Changing an antibody Fv against an acyl-CoA thioesterase

The target is an acyl-CoA thioesterase from Micrococcales, possibly one domain of the full protein. The site lies mainly near its N-terminus, on a helical stretch and a neighbouring strand. No experimental measurements enter this account: all structures and binding effects are computed.

Target sequence: MTADLTHVLTMWDGDEASRALGMEATVIEVDHAVVRMTVTAAMVNGHDIAHGGYLFTLADSTFALVCNSGGHPTVAAGADITFIAAARRGDVLVAQGWARASYGRSGLTDVTVTREADGAVIAEFRGRSRTLSSAPTRADEQL

Starting Fv: VH: DVQLQESGPSLVKPSQTLSLTCSVTGDSVTRTAWSWIRKFPGNRLEYMGYVFNENNIYYNPSLKSRISITRDTSKNQYYLDLNSVTTEDTATYYCANAGLTYWGQGTLVTVSA VL: DIVLTQSPATLSVTPGNSVSLSCRASQSVGSNLHWYQQKSHESPRLLIKFASRLESGIPSRFSGSGSGTDFTLSINSVETEDFGMYFCQQHVGSTATFGGGTKLEIK

Folding the sequences together gives this model.
Amino acid sequence: MTADLTHVLTMWDGDEASRALGMEATVIEVDHAVVRMTVTAAMVNGHDIAHGGYLFTLADSTFALVCNSGGHPTVAAGADITFIAAARRGDVLVAQGWARASYGRSGLTDVTVTREADGAVIAEFRGRSRTLSSAPTRADEQL
Amino acid sequence: DVQLQESGPSLVKPSQTLSLTCSVTGDSVTRTAWSWIRKFPGNRLEYMGYVFNENNIYYNPSLKSRISITRDTSKNQYYLDLNSVTTEDTATYYCANAGLTYWGQGTLVTVSA
Amino acid sequence: DIVLTQSPATLSVTPGNSVSLSCRASQSVGSNLHWYQQKSHESPRLLIKFASRLESGIPSRFSGSGSGTDFTLSINSVETEDFGMYFCQQHVGSTATFGGGTKLEIK
């Protein structure tokens, strides 16, 4: 049976925030996604280090792909990030996300951000998600 | 300013393959999934399928044995091939992004002996 | 597949009057129901996404409502540029499907 990825691909198509930051999804599969992003001059602080908000956004976009990969609209309920190493202008960052657990309408997704050039771990992220009502009559309600 | 433009023949004979090209400007064919839709005489619209990459392609089951959607990233184009056409395949064919927010102008393909 | 049934098939209206167009889904689509306009010799244009969200650049006289199986597109004070075909569309599953359309024409 072929996986139905239409929902997550449509969500990604319309993701202007990720597009504006130059994110490129190289893998979109059920429970798994990989997104690449180059650290630009607009993303760095005065020490040429990527602001953590851009690292969070990369991980969050990857998390959104993973938690929506099951075909049901799913939103973030919370997340944690640990910044492990600096990312600098010109670095290509690779975010790899995996679903870890699904329980009721909740899910956990881990995302690891690495630097492509040397494999260094830049950040670790865990997202908690909430699938919007399983009754389609309540889609888009905020949790 | 995403733009899509269909090109290909306007007349195809029954039993032949209908082949169309969609040229994309203002966006990358690798960024998202890209779709084909057709409109029959009488205003019925049919979603035909999409391509994202080699591992992520969808075809409408009604067309699955006859349809192929491919892309060429170097030309920033994607393609429709519909095999073994009949007069019932006469329609205006549109390319569009996955969210169906940007559409090409459409190209009328007539299948006739 | 999810069948979308639009009614009426044709709606004749004098400019300045208001109209409502109906779309009914054969099973619930939640809010994943979108409205398109298509004028003669043009491509479809997205008007309303997710049942009620007006697309950027679309006049505020257009509005959408409904959820589940019953949806309505409303046009307040129809203008002459509004005449044409209107389609609803859903994309809950793998295959997007479209309604049969409502033709809005001048009375």

HC and LC mark the antibody's heavy and light chains, each numbered sequentially, and residues without either label are the target's. At the start, HC Arg31 forms a salt bridge with Asp13, which also hydrogen-bonds to HC Thr32, HC Asn97 and the backbone of HC Gly99. HC Ala33, HC Tyr50 and HC Phe52 lie against Leu9. HC Gly26 and HC Asp27 engage Arg19, while LC Ser94 reaches Asp4. Each mutant is built on and compared with the reference, the best design so far.

The first mutant is HC Tyr58Ser/Gly99Asn. HC Tyr58 has no steady target contact, and HC Gly99, in CDR-H3, bonds to Asp13 through its backbone. The mutant ranks lower. HC Asn99 keeps that bond and adds packing and hydrogen bonds at Thr10 and Asp13, while HC Ser58 touches nothing. The added contacts do not explain the decline, and either change could be responsible.

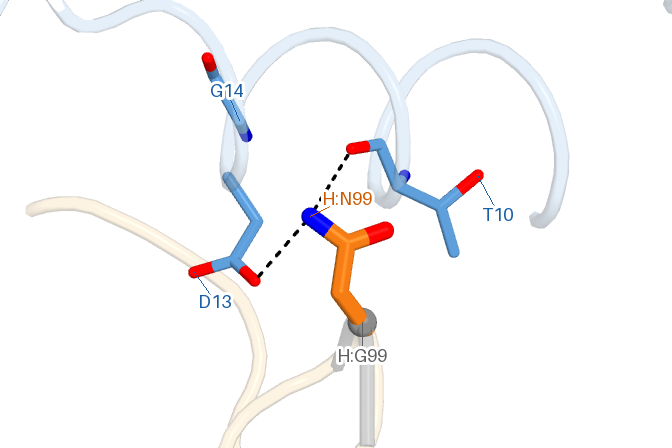
HC Gly99Asn near Thr10, Asp13 and Gly14, with the old side chain gray, the new one orange and target residues blue. Throughout, dashed lines are the polar contacts of just the one model drawn; a bond that most other predictions lack is treated as absent in the text.

HC Ala98Ile/Thr101Ser changes two CDR-H3 residues, an alanine resting against Asp13 and a threonine with no lasting contact. This pair outperforms the reference in silico by a wide margin and replaces it. HC Ile98 reaches Leu9 as well as Asp13, and HC Tyr50 and LC Ser94 gain hydrogen bonds to Thr6. HC Ser101 stays off the target. The larger hydrophobic side chain plausibly fills space beside Leu9, although its effect is not separated from the serine's.

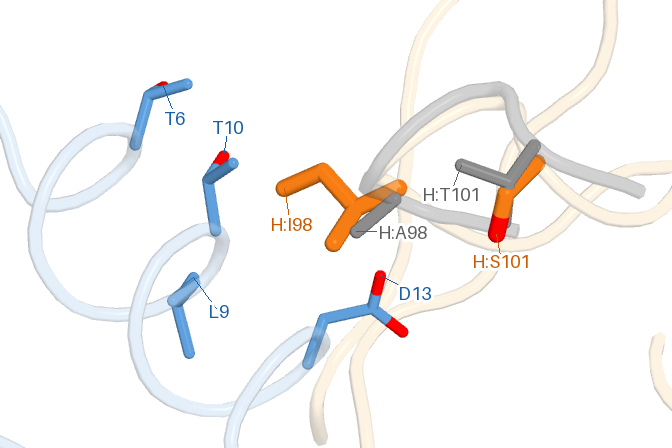
HC Ala98Ile/Thr101Ser with Thr6, Leu9, Thr10 and Asp13.

In HC Asn53His/LC Ser31Asn, the original residues only graze Thr26 and Thr137, respectively. The changes are predicted to be tolerated, without benefit, and the reference stays. HC His53 hydrogen-bonds to the backbone of Ala25 and Thr26, LC Asn31 makes no steady contact, and the pose shifts. Bonds to an exposed strand may gain little because they replace bonds to water.

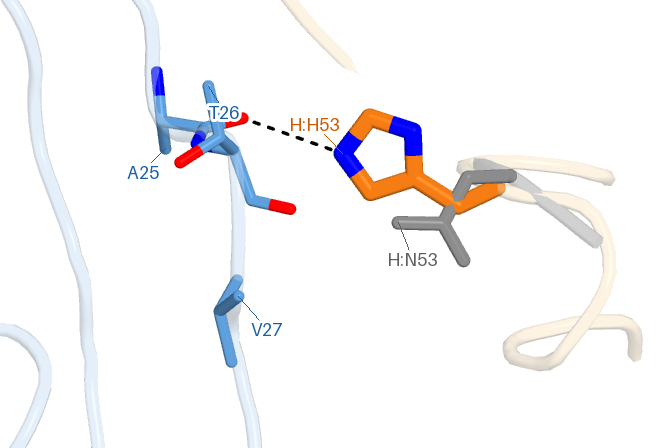
HC Asn53His beside Ala25, Thr26 and Val27.

LC Phe50His/Arg53Phe alters two CDR-L2 residues that make no sustained contact with the target. The mutant ranks level with the reference and is not kept. Neither new side chain engages the target, which probably explains why losing a charge and exchanging rings matters so little.

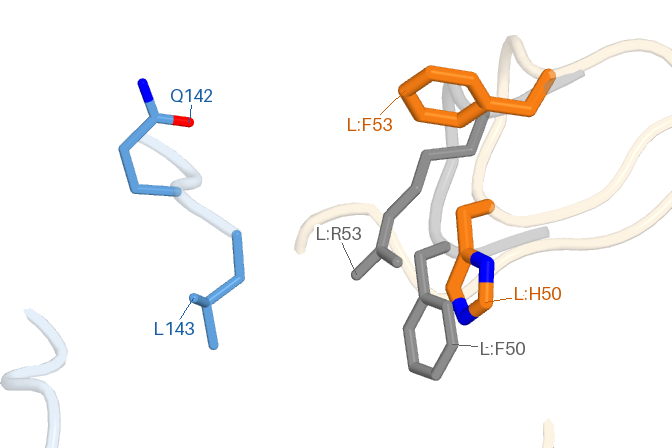
LC Phe50His/Arg53Phe with Gln142 and Leu143.

HC Asn56Val/Ile98Leu replaces a CDR-H2 asparagine bonded to the backbone of Ile28, along with the isoleucine lying against Leu9 and Asp13. Affinity is expected to stay about the same, so the reference stands. HC Val56 trades the hydrogen bond for packing against Leu5, and HC Leu98 keeps the isoleucine's partners and adds Thr10. Both changes may be neutral, or one may offset the other.

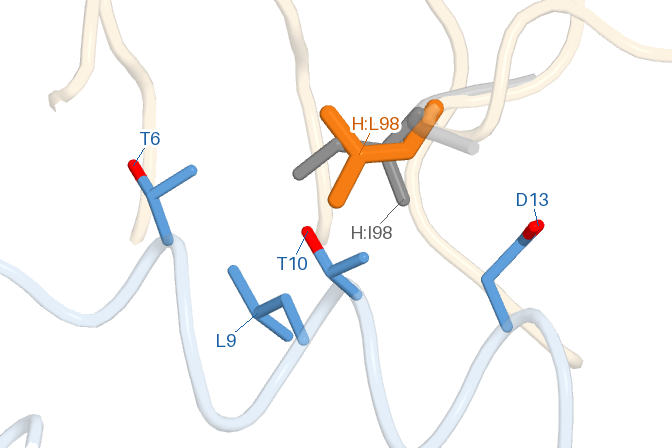
HC Ile98Leu among Thr6, Leu9, Thr10 and Asp13.

HC Gly99Glu/LC Gly93Leu gives side chains to two glycines, the first bonded to Asp13 and the second, in CDR-L3, lightly touching Asp4 and Thr6. The pair is predicted to be severely damaging. No reliable pose emerges, so new contacts cannot be read. A glutamate beside Asp13 could bring both crowding and charge repulsion, though the leucine may also obstruct the fit.

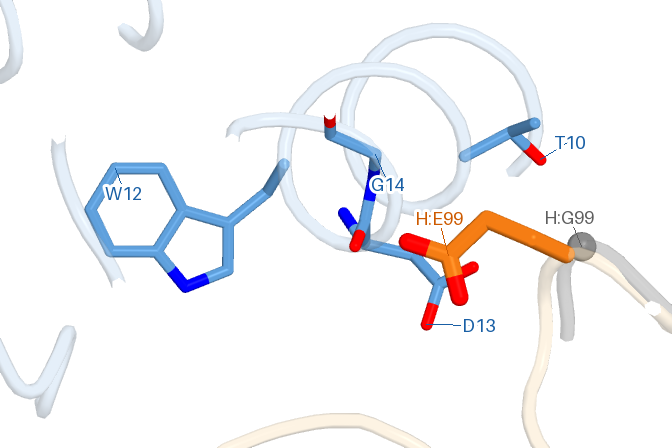
HC Gly99Glu laid onto the earlier design's pose, with Thr10, Trp12, Asp13 and Gly14.

Next comes HC Arg31Lys/Ile98His. The CDR-H1 arginine pairs with Asp13, bonds to its backbone and to Trp12, and lies against Arg19 despite their like charges. The isoleucine contacts Leu9 and Asp13. This mutant ranks far lower, and its placement on the target is uncertain. Lysine keeps the charge but lacks arginine's flat, multiply bonding tip, and histidine puts a polar ring beside Leu9. Either could undermine the interface.

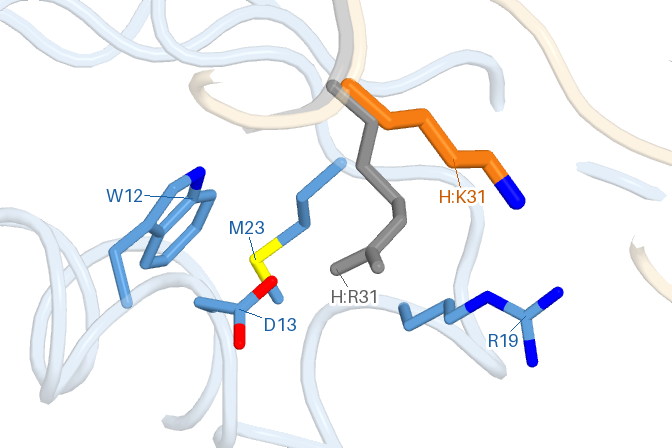
HC Arg31Lys laid onto the earlier design's pose, with Trp12, Asp13, Arg19 and Met23.

LC Ser31Arg/Arg53Lys involves a serine that brushes Thr137 and an arginine with no regular partner on the target. The ranking hardly moves, and the reference is retained. Neither new residue settles on the target, so the added positive charge apparently finds nothing to pair with.

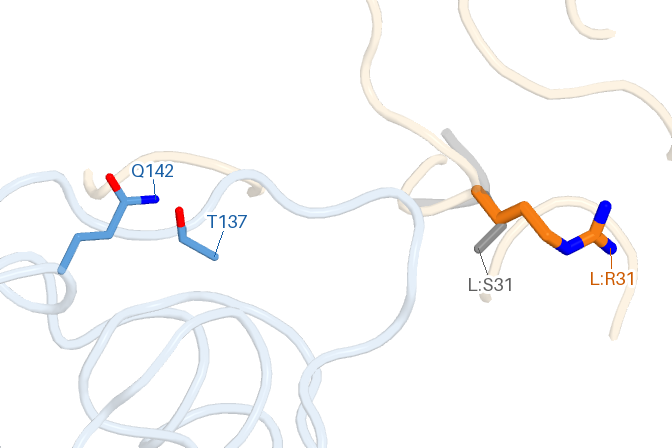
LC Ser31Arg with Thr137 and Gln142.

In HC Trp34Met/LC Gly93Asn, the tryptophan has no steady contact and the glycine skims Asp4 and Thr6. The combination underperforms in silico. The replacements contact the target much as their predecessors do, but HC Tyr50 loses its hydrogen bond to Thr6, while HC Arg31 gains contacts with Trp12 and the backbone of Asp15. One or both changes may act indirectly, by altering the support or shape of a binding loop.

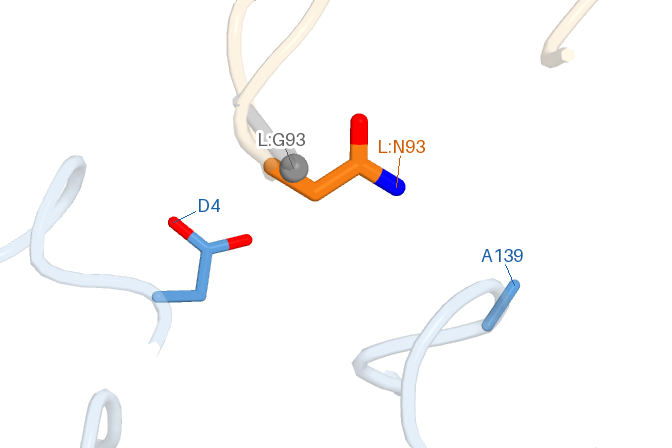
LC Gly93Asn with Asp4 and Ala139.

HC Arg31Tyr/Phe52Tyr changes the arginine paired with Asp13 and the CDR-H2 phenylalanine that sits against Leu9, Ala25 and Ile28. It is expected to reduce affinity sharply. HC Tyr31 packs and hydrogen-bonds at Trp12 and Arg19 but no longer engages Asp13. HC Tyr52 exchanges packing on Ala25 for a bond to its backbone, and HC Asn56 loses its bond to Ile28. The missing salt bridge is a likely cost, though not the only candidate.

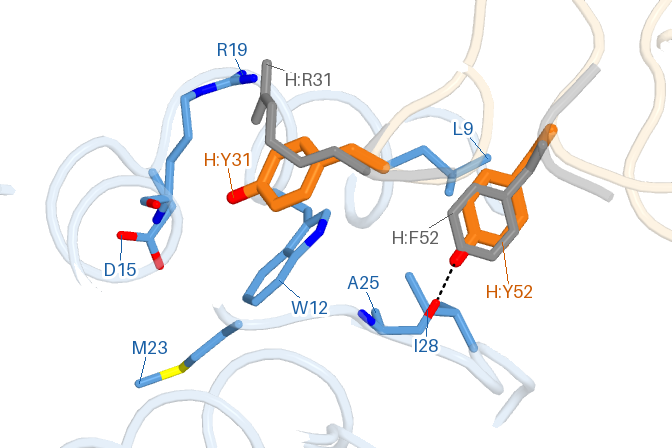
HC Arg31Tyr/Phe52Tyr with Leu9, Trp12, Asp15, Arg19, Met23, Ala25 and Ile28.

HC Phe52Ile/LC Gly93Asn alters that same phenylalanine on its hydrophobic patch, together with the glycine near Asp4 and Thr6. The mutant falls far lower in the ranking, and no trustworthy pose is found. LC Gly93Asn appeared earlier with a smaller decline and a defined pose, so suspicion falls on the isoleucine, which may be too short to span the patch.

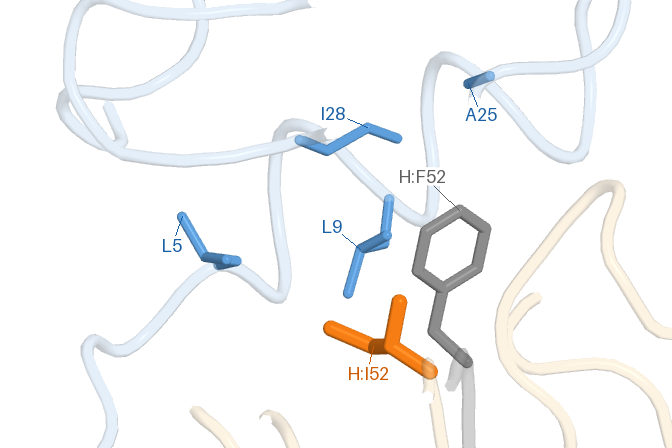
HC Phe52Ile with Leu5, Leu9, Ala25 and Ile28.

HC Ile98Leu/Gly99Ala makes conservative changes to the residues that cover Leu9 and Asp13 and supply a backbone bond to Asp13. In silico it underperforms badly. HC Ala99 keeps the bond, but HC Leu98 now touches Leu9 and Thr10 without Asp13, and HC Arg31 gains bonds to the backbone of Trp12 and Asp15. Since this leucine was tolerated in another pairing, the alanine is the likelier cause. The loop may need glycine's small size or backbone freedom.

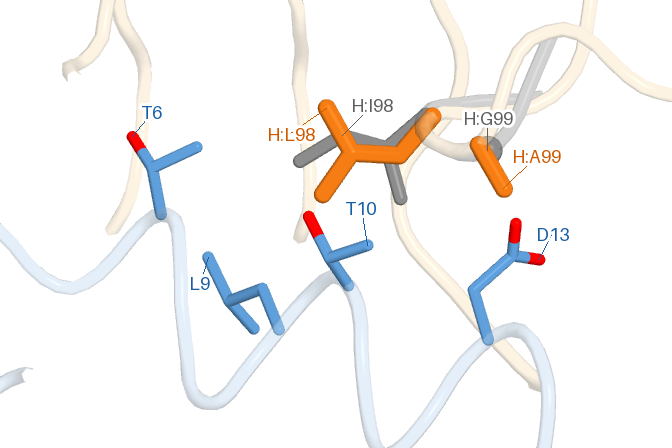
HC Ile98Leu/Gly99Ala with Thr6, Leu9, Thr10 and Asp13.

HC Asn56Val/LC Ser31Thr replaces the asparagine bonded to the Ile28 backbone and the serine glancing off Thr137. The pair is predicted to be advantageous and becomes the reference. HC Val56 again rests on Leu5, while LC Thr31 makes only faint contact with Arg138. Extending the hydrophobic contact to Leu5 is a reasonable explanation, but the valine brought no net gain alongside HC Ile98Leu, so the credit remains uncertain.

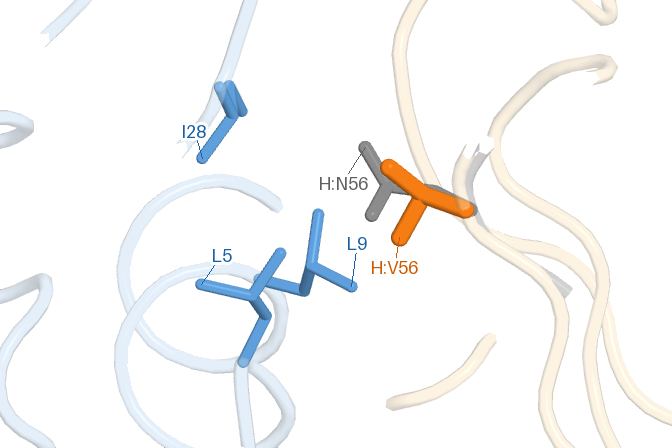
HC Asn56Val beside Leu5, Leu9 and Ile28.

HC Phe52Tyr/LC Ser28Met changes the ring lying on Leu9, Ala25 and Ile28, plus a CDR-L1 serine with no persistent contact. This mutant ranks lower than the new reference. LC Met28 stays clear of the target, and HC Tyr52 once more swaps packing on Ala25 for a bond to its backbone. Both mutants with this tyrosine decline, suggesting that the bond does not repay placing a hydroxyl in a hydrophobic patch.

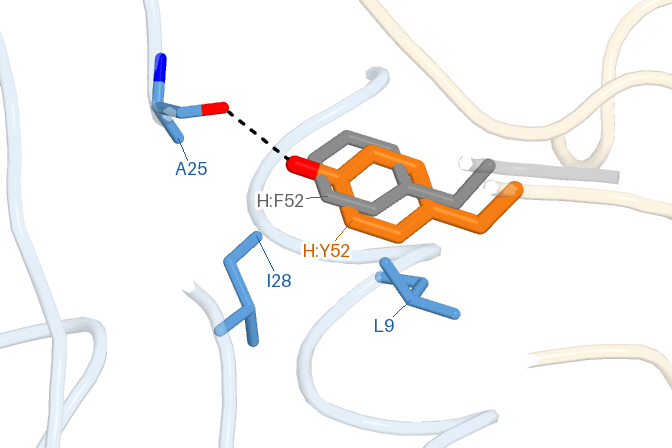
HC Phe52Tyr with Leu9, Ala25 and Ile28.

LC Phe50Lys/Val92Ile changes residues in CDR-L2 and CDR-L3 that have no stable hold on the target. No appreciable effect on affinity is expected, and the reference is unchanged. The new side chains also remain unengaged, consistent with both positions lying outside the working interface.

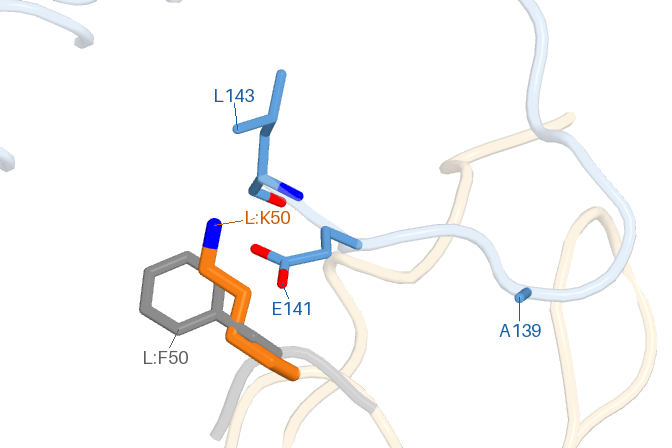
LC Phe50Lys with Ala139, Glu141 and Leu143.

The best design overall carries HC Asn56Val/Ala98Ile/Thr101Ser and LC Ser31Thr. It ranks far higher than the starting Fv, and its interface is modelled with confidence.

Final Fv: VH: DVQLQESGPSLVKPSQTLSLTCSVTGDSVTRTAWSWIRKFPGNRLEYMGYVFNENVIYYNPSLKSRISITRDTSKNQYYLDLNSVTTEDTATYYCANIGLSYWGQGTLVTVSA VL: DIVLTQSPATLSVTPGNSVSLSCRASQSVGTNLHWYQQKSHESPRLLIKFASRLESGIPSRFSGSGSGTDFTLSINSVETEDFGMYFCQQHVGSTATFGGGTKLEIK

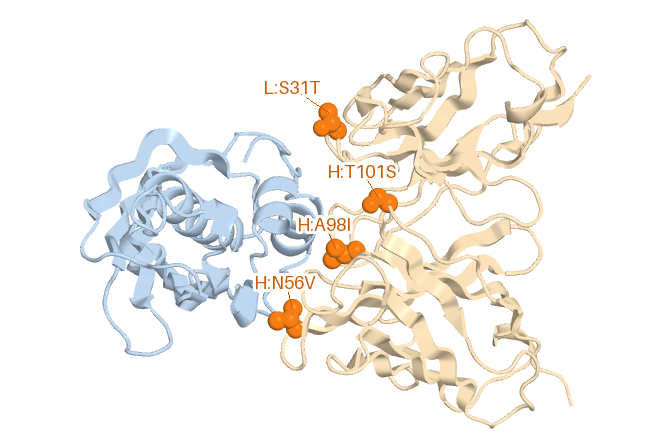
The whole final complex, with the target pale blue, the binder pale orange and side chains that differ from the start as orange spheres.

The predictions favor a binder that surrounds Asp13 with polar partners and covers the neighbouring hydrophobic surface. Around Asp13, that means arginine at HC 31, hydrogen bonds from HC Thr32 and HC Asn97, and glycine at HC 99. Over Leu5, Leu9, Ala25 and Ile28, it means phenylalanine at HC 52, an aliphatic residue such as isoleucine at HC 98, and probably valine at HC 56. HC Asp27 at Arg19, HC Tyr50 at Thr6 and Leu9, and LC Ser94 at Asp4 also persist in the models, though they were never varied.

Because changes came in pairs, these preferences are inferences. They argue against replacing HC Arg31, even with lysine, against adding a hydroxyl to HC Phe52 or removing its ring, and against any side chain at HC 99, with more tentative caution about HC Trp34 and LC Gly93. Changes in CDR-L2 offer little predicted gain, and extra hydrogen bonds are no guarantee of a higher ranking.